A binder for this glutaredoxin from Sinobacterium has to cope with a chemically mixed surface. Lysines and arginines, with their long, flexible, positively charged side chains, lie among nonpolar groups and stretches of exposed backbone. Covering the greasy parts is usually rewarding, but any polar group buried along the way gives up its water and needs a new partner.

The target sequence: MLKITLYSADKCPHCKSAKAFLKQRKLAFVELNVDRNRRAAKELQRLGARGLPFIVIGQQSLSGFDVKKLERMIASQQR

The starting design, a 91-residue minibinder: GEEEEEEGEGDFEREVRRVLRREVEDFADNVDLEPEDEEEFQRDVDRAIRRIIRRLRRRRGRLDDDDIDDMEDEFFDLFEDFFDRLERRER

Structure prediction before any mutation:
Amino acid sequence: MLKITLYSADKCPHCKSAKAFLKQRKLAFVELNVDRNRRAAKELQRLGARGLPFIVIGQQSLSGFDVKKLERMIASQQR
Amino acid sequence: GEEEEEEGEGDFEREVRRVLRREVEDFADNVDLEPEDEEEFQRDVDRAIRRIIRRLRRRRGRLDDDDIDDMEDEFFDLFEDFFDRLERRER
């Protein structure tokens, strides 16, 4: 099982798109909403993310929702 | 012992379960748990909730912001640990 972590917020227009993308592909993920979870907010800052959504897959990460980059990240982990 | 779970503790348990229910539902939906894994997950959730309630009773306190942070941290760890166990099983 591929571990995907999605950092999100309430005021994050692309976070909804990222969740929809993952759900459509039936990819399991843990969502951490930084407006509802203070620890997640601190981790986001520690990780150096410059924007949301911030998606972690294995040891790779992606700031922002980019379908092509996300597809490549997912494919590299499934090989 | 005079402090039964008739009035104040019942309200605490309901409030704790209400707050955690949303996060528990979100995790289960986002992971799309198989039925037997969901049963295991719910048992872990119930055990964690009971531990939280027992700790609050021992402190004889009301839920404050620090207690809520502790609850959020415990369930953050619970979700991560459960996901890691699923990943390692490779069912």

All the structures and binding effects described here were predicted by computer, and none was measured in a laboratory.

The binder began with its first and third helices against the target. From the first, Asp29 formed a salt bridge with the target's Lys23, and Asn30 made a backbone-to-backbone hydrogen bond with the target's Phe29. The third presented Phe76, Phe83 and Leu86 alongside several acidic residues. Each new design was made from the best one so far, called the working design, and compared with it.

With Phe83→Ala, predicted affinity fell sharply. The binder's Phe83 had rested against Met1, Lys3, Ala28, Phe29 and Val30 of the target, a patch where the start of the chain meets a loop and a strand. Alanine offers only a methyl group in place of that ring, and the variant could not be placed on the target with confidence. The likely cause was the loss of a broad nonpolar contact. The change was dropped.

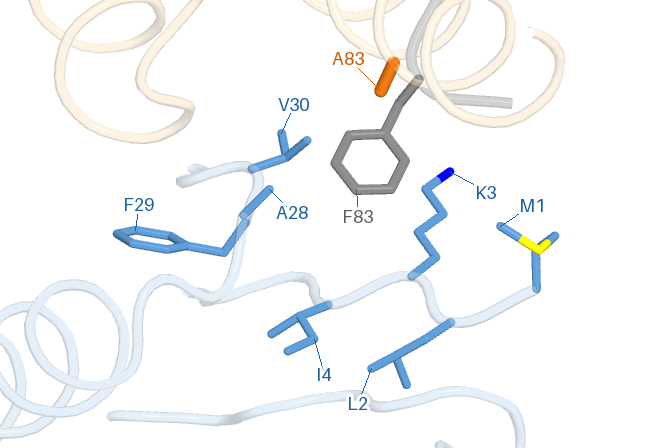
Phe83→Ala beside the target's Met1, Lys3, Ala28, Phe29 and Val30, with the old side chain in gray, the new one in orange and target residues in blue. Only one of the repeated predictions is pictured each time, with dashes for its possible hydrogen bonds; the text follows the consensus of the predictions, so the two can differ.

The Asp77→Leu + Phe83→Leu design was expected to keep about the same affinity. Leu77 gave up the salt bridge to the target's Arg39, and Leu83 touched only Met1 and Ala28. Elsewhere, the binder lost Asn30's backbone hydrogen bond and Glu80's salt bridge to Lys3, while Asp65 paired with the target's Arg38 and Phe76 traded contact with Arg39 for Val30. Leucine may have kept enough nonpolar bulk for a rearranged interface to break even. The starting sequence remained the working design.

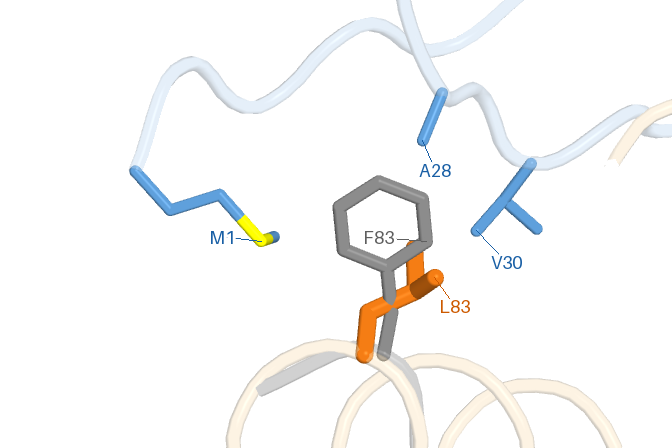
Phe83→Leu near the target's Met1, Ala28 and Val30, with the old binder laid onto the new pose.

Phe76→Tyr + Phe83→Ala was flagged for a large predicted loss of affinity. The binder's Phe76 had lain against Leu32, Arg39, Ala40 and Glu43, between a strand and a helix of the target. Tyrosine adds a hydroxyl to that ring, but no reliable pose emerged to show where it went. Since Ala83 alone had been similarly costly, the result said little about tyrosine, and the pair was set aside.

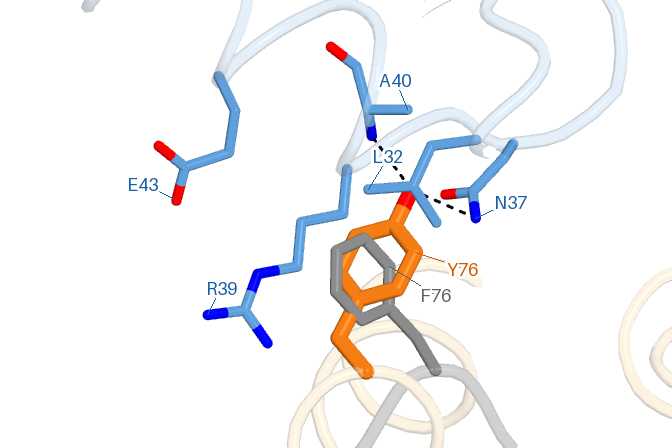
Phe76→Tyr among the target's Leu32, Asn37, Arg39, Ala40 and Glu43.

Asp73→Ala + Phe83→Ala seemed to hurt predicted binding badly. The binder's Asp73 had only grazed the target's Arg39, so there was little direct contact to lose there. The missing ring at position 83 was probably enough to explain why the model again failed to settle on a complex. Neither change was kept.

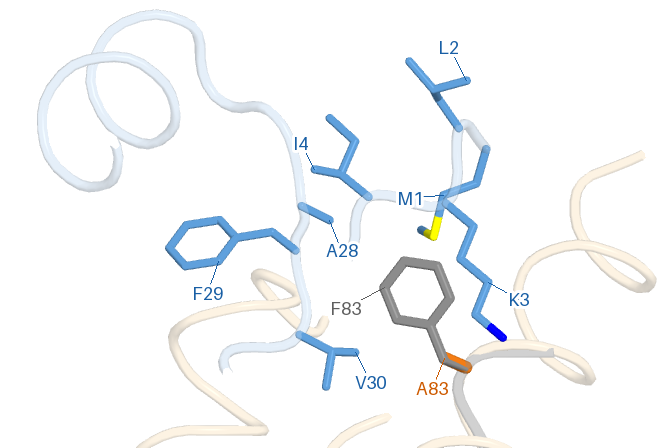
Phe83→Ala by the target's Met1, Lys3, Ala28, Phe29 and Val30, with the variant laid onto the earlier design's pose.

With Phe76→Gly + Phe83→Tyr, computed affinity dropped steeply. Glycine removed the side chain that had covered the target's Leu32 and Ala40, and it also tends to destabilize helices. Tyrosine brought a polar hydroxyl to the largely nonpolar patch around Ala28 and Val30. Either could have left the binder without a dependable pose, and both were discarded.

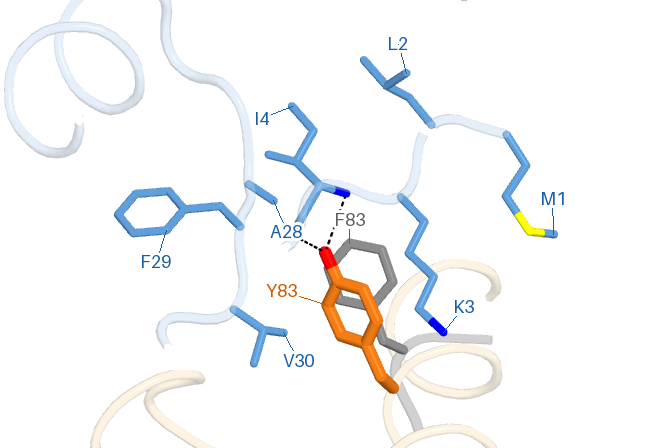
Phe83→Tyr next to the target's Met1, Lys3, Ala28, Phe29 and Val30.

The Asp29→Gly + Glu87→Lys design was predicted to lose much of its affinity. Glycine could not keep Asp29's salt bridge to the target's Lys23. Glu87, on the third helix, had only brushed Met1 and Lys3, but lysine there would bring positive charge toward an already positive spot. Both changes plausibly worsened the charge match, though no trustworthy pose was available to apportion blame. The working design stayed as it was.

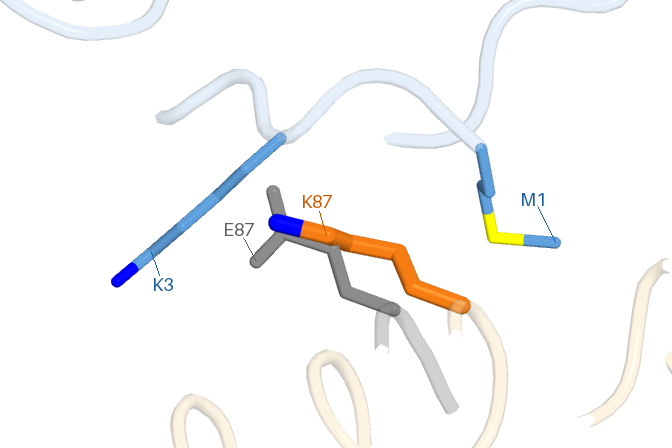
Glu87→Lys near the target's Met1 and Lys3.

Leu86→Gln drew a flag for a large drop in modelled affinity. Near the end of the third helix, the binder's Leu86 had leaned on the target's Met1, and with a polar amide in its place the docking became uncertain. That modest contact hardly explained so large an effect, so the leucine may also have supported the binder's own fold. It was retained.

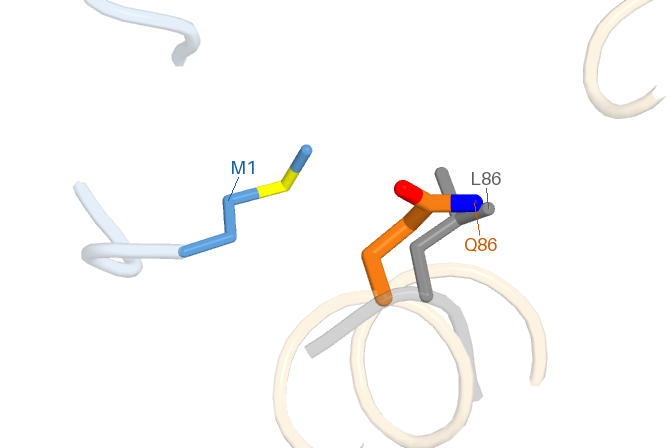
Leu86→Gln by the target's Met1, with the variant laid onto the earlier design's pose.

Glu34→Lys + Phe76→Gln appeared to help predicted binding. Position 34, in a binder loop, made no lasting contact with either side chain. Gln76 still lay against the target's Leu32 and Arg39, gave up Ala40 and Glu43, and added a hydrogen bond to Asn37, while the binder's Leu86 slipped off Met1. Glutamine may suit this partly polar site because its carbon chain can pack while its amide finds a partner. The charge reversal at 34 could also have contributed, and both changes entered the working design.

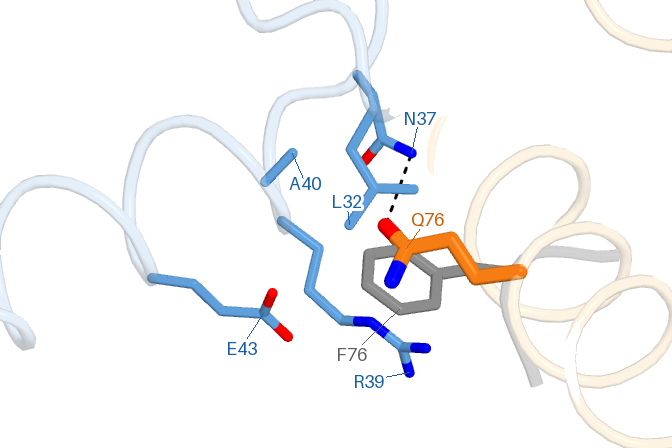
Phe76→Gln among the target's Leu32, Asn37, Arg39, Ala40 and Glu43.

With Glu80→His, expected affinity fell a long way. In this working design, the binder's Glu80 made only glancing contact with the target's Lys3, and the histidine variant had no convincing pose. Removing a negative charge near a lysine could have mattered, but the contacts offered no clear explanation. The change was not taken up here.

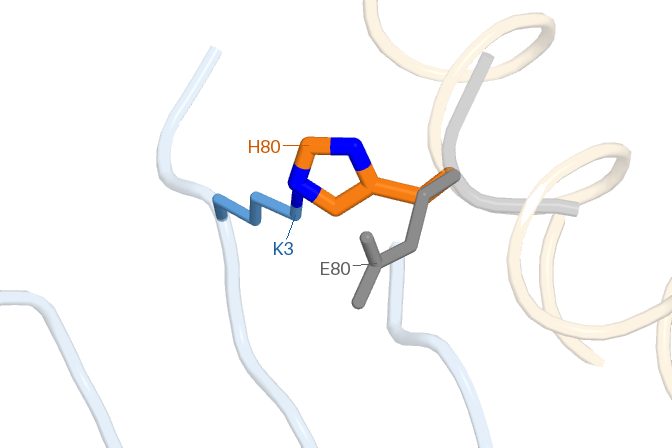
Glu80→His near the target's Lys3, with the variant laid onto the earlier design's pose.

The Arg22→Ile design was predicted to hold roughly the same affinity. Arg22, on the binder's first helix, had sat close to the target's Arg36, one positive charge beside another. Isoleucine removed that pairing but scarcely reached Arg36. The binder's Asn30 gained a hydrogen bond to Lys23 and Leu86 returned to Met1, with no net benefit. Perhaps the flexible arginines had repelled each other only weakly. Arg22 stayed.

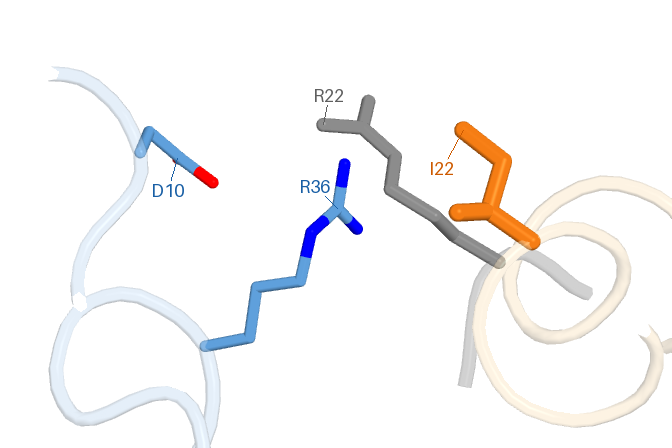
Arg22→Ile near the target's Asp10 and Arg36.

Glu87→Gln was flagged for a predicted gain in affinity. The binder's Glu87 had by now been resting on the target's Met1. Gln87 kept that contact and added a hydrogen bond to the Met1 backbone, and Leu86 packed against Met1 again. Glutamine is about the size of glutamate, but its neutral amide can donate hydrogen bonds and is cheaper to pull out of water, which may explain the improvement. This became the working design.

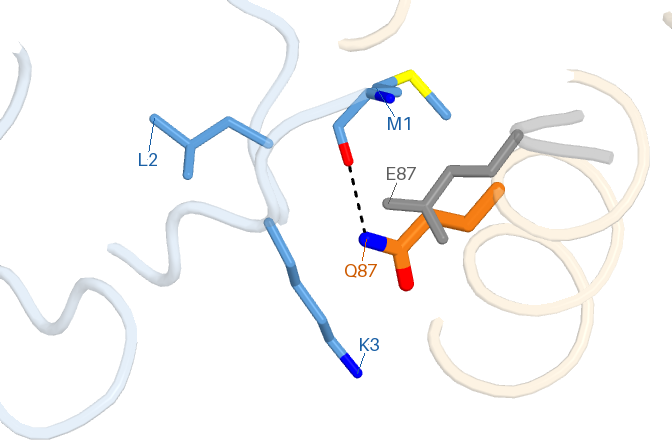
Glu87→Gln beside the target's Met1, Leu2 and Lys3.

Glu72→Asn + Glu80→His seemed to strengthen modelled binding. The binder's Glu72 had hardly touched the target loop carrying Arg36 and Asn37. The shorter Asn72 hydrogen-bonded to the backbone of Arg36, packed on Asn37 and bonded to it through its own backbone. His80 replaced faint contacts with a hydrogen bond to Lys3 and packing on Val30, while the binder's Arg22 lost touch with Arg36.

Histidine at 80 had fared very poorly before, but it now had both Asn72 and Gln87 for company. Its effect apparently depended on the surrounding sequence, or was outweighed by that of Asn72. The two changes were carried forward together.

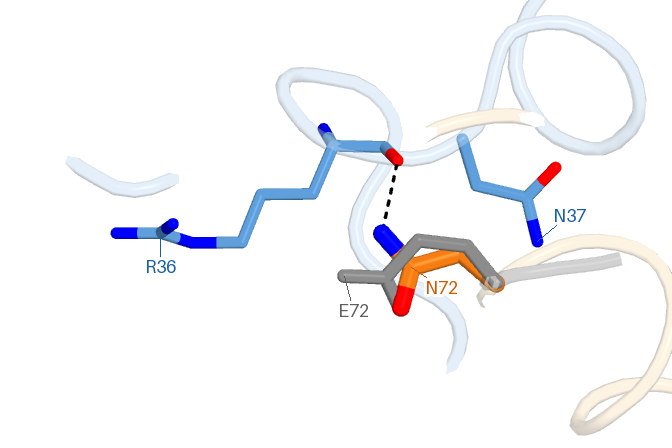
Glu72→Asn against the target's Arg36 and Asn37.

With Asn30→Asp + Val31→Asn, predicted affinity dropped heavily. The binder's Asn30 had been hydrogen-bonding to the target's Lys23 and Glu31, as well as packing on Phe29 and pairing with its backbone. Val31 had covered Ala28. Aspartate would put a negative charge near Glu31, and asparagine would make a nonpolar contact polar. No well-defined complex resulted, and both changes were rejected.

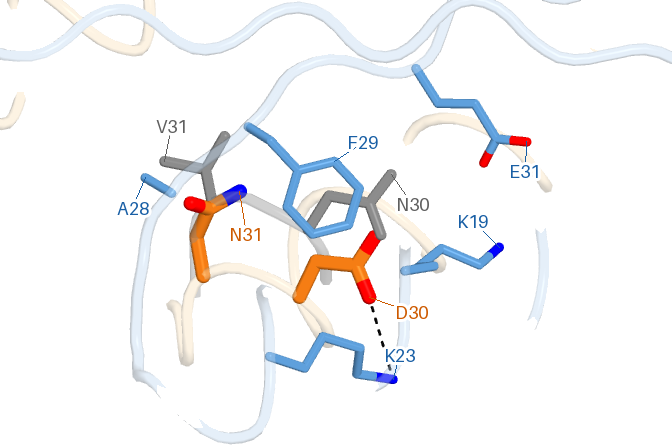
Asn30→Asp + Val31→Asn near the target's Lys23, Ala28, Phe29 and Glu31.

The Asp77→Glu + Phe83→Met design was expected to bind far more weakly. Glu77 kept the charge but not the salt bridge to the target's Arg39. Met83 reached Ala28 and Phe29 but left Met1, Leu2, Lys3 and Val30 uncovered. The binder also lost Asn30's backbone hydrogen bond and Gln76's contacts with Asn37 and Arg39, although Asp26 and Asp65 found salt bridges to the target's Arg36 and Arg38.

The earlier leucine pair had shed some of the same contacts at little predicted cost, so those losses alone were an incomplete explanation. Flexible methionine may have seated poorly, or this later interface may have tolerated shifting less well. The working design was unchanged.

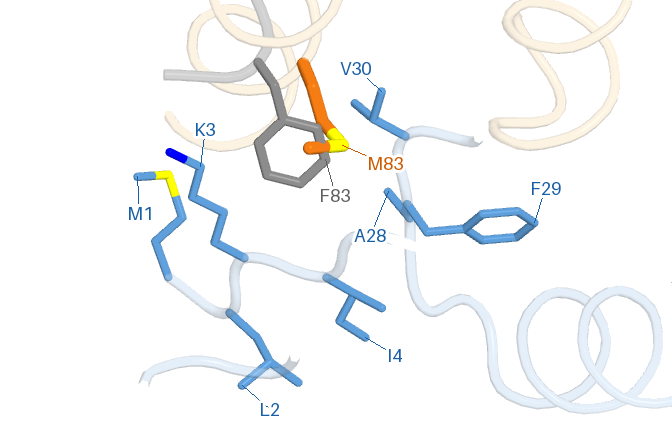
Phe83→Met by the target's Met1, Lys3, Ala28, Phe29 and Val30.

Glu90→Arg + Arg91→Gln earned a flag for higher computed affinity. At the binder's C-terminal end, Arg90 still packed on the target's Met1 but lost the hydrogen bond that Glu90 had made to its backbone. Gln91 just brushed Met1, where Arg91 had made no regular contact, and Leu86 lost its contact with Met1. These contacts did not account for the gain. The pair joined the working design.

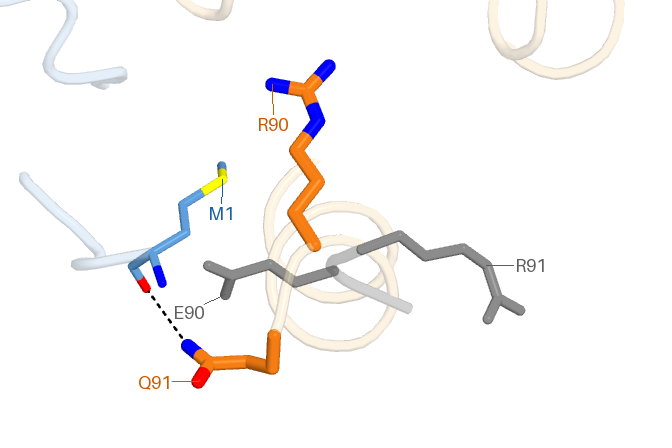
Glu90→Arg + Arg91→Gln beside the target's Met1.

Asn30→Asp appeared to do severe damage to predicted binding. The binder's Asn30 had held a hydrogen bond to the target's Lys23 along with its packing and backbone bond to Phe29. Aspartate has nearly the same shape and might have paired with the lysine, yet the variant found no secure pose. A likely reason was that it placed a charge, with no side-chain hydrogen bond donor, against Phe29 and near Glu31. Asparagine was kept.

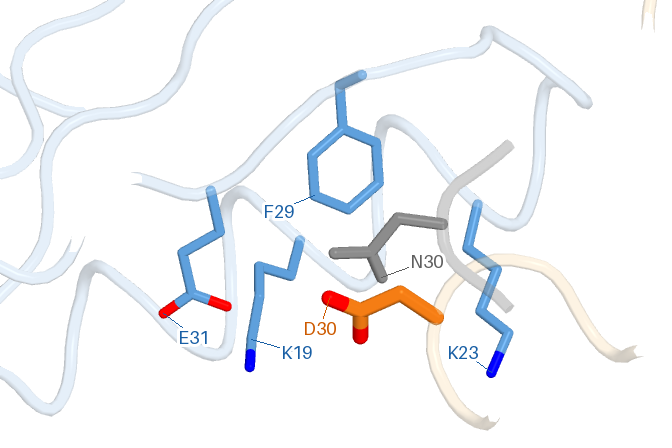
Asn30→Asp among the target's Lys19, Lys23, Phe29 and Glu31.

With Glu23→Met + Asn30→Asp, modelled affinity again fell sharply. Methionine could not replace the salt bridge from the binder's Glu23 to the target's Arg36, and the placement of the binder was uncertain. Asp30 had done comparable harm alone, so the value of that bridge remained unknown. Neither change was adopted.

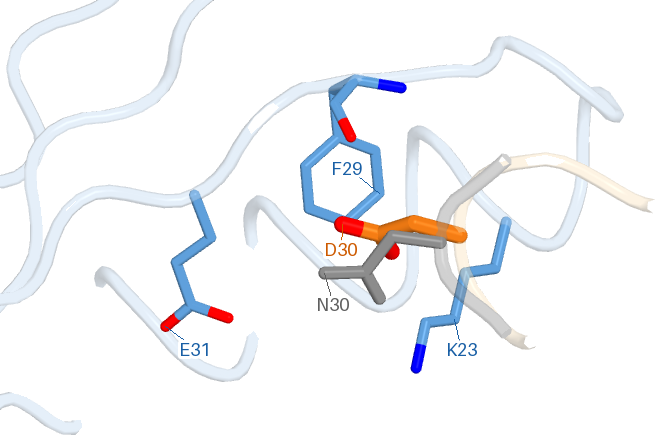
Asn30→Asp near the target's Lys23, Phe29 and Glu31, with the variant laid onto the earlier design's pose.

The best design overall carried Glu34→Lys + Glu72→Asn + Phe76→Gln + Glu80→His + Glu87→Gln + Glu90→Arg + Arg91→Gln. It was predicted to bind far better than the start, with a confidently modelled interface.

Its sequence: GEEEEEEGEGDFEREVRRVLRREVEDFADNVDLKPEDEEEFQRDVDRAIRRIIRRLRRRRGRLDDDDIDDMNDEFQDLFHDFFDRLQRRRQ

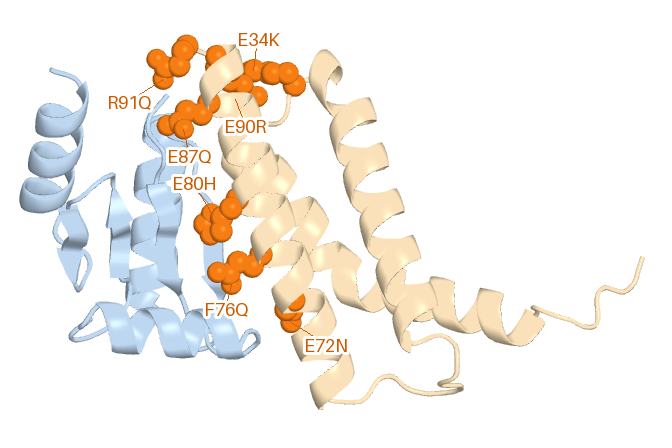
The whole final complex, with the target in pale blue, the binder in pale orange and the side chains that differ from the start as orange spheres.

For this target, the predictions favored a large nonpolar side chain at binder position 83, with phenylalanine covering the patch from Met1 to Val30 most fully, and a neutral asparagine at 30 against Phe29. They also favored keeping Leu86. Around these, the best design used polar side chains that could both pack and hydrogen-bond: Gln87 at the target's Met1, Asn72 and Gln76 around Asn37, and His80 at Lys3. Of those, only Gln87 showed a predicted benefit on its own.

Acidic binder residues met the target's positive charges, with Glu23 at Arg36, Asp29 at Lys23, Asp66 and Asp69 at Arg38, Asp73 and Asp77 at Arg39, and Asp84 at Lys3, though none of these bridges was tested alone. The predictions argued against alanine at 83, aspartate at 30, glutamine at 86, and histidine at 80 without its later companions. Even on this positive surface, they favored neutral hydrogen-bonding groups over extra acids at several of the closest contacts.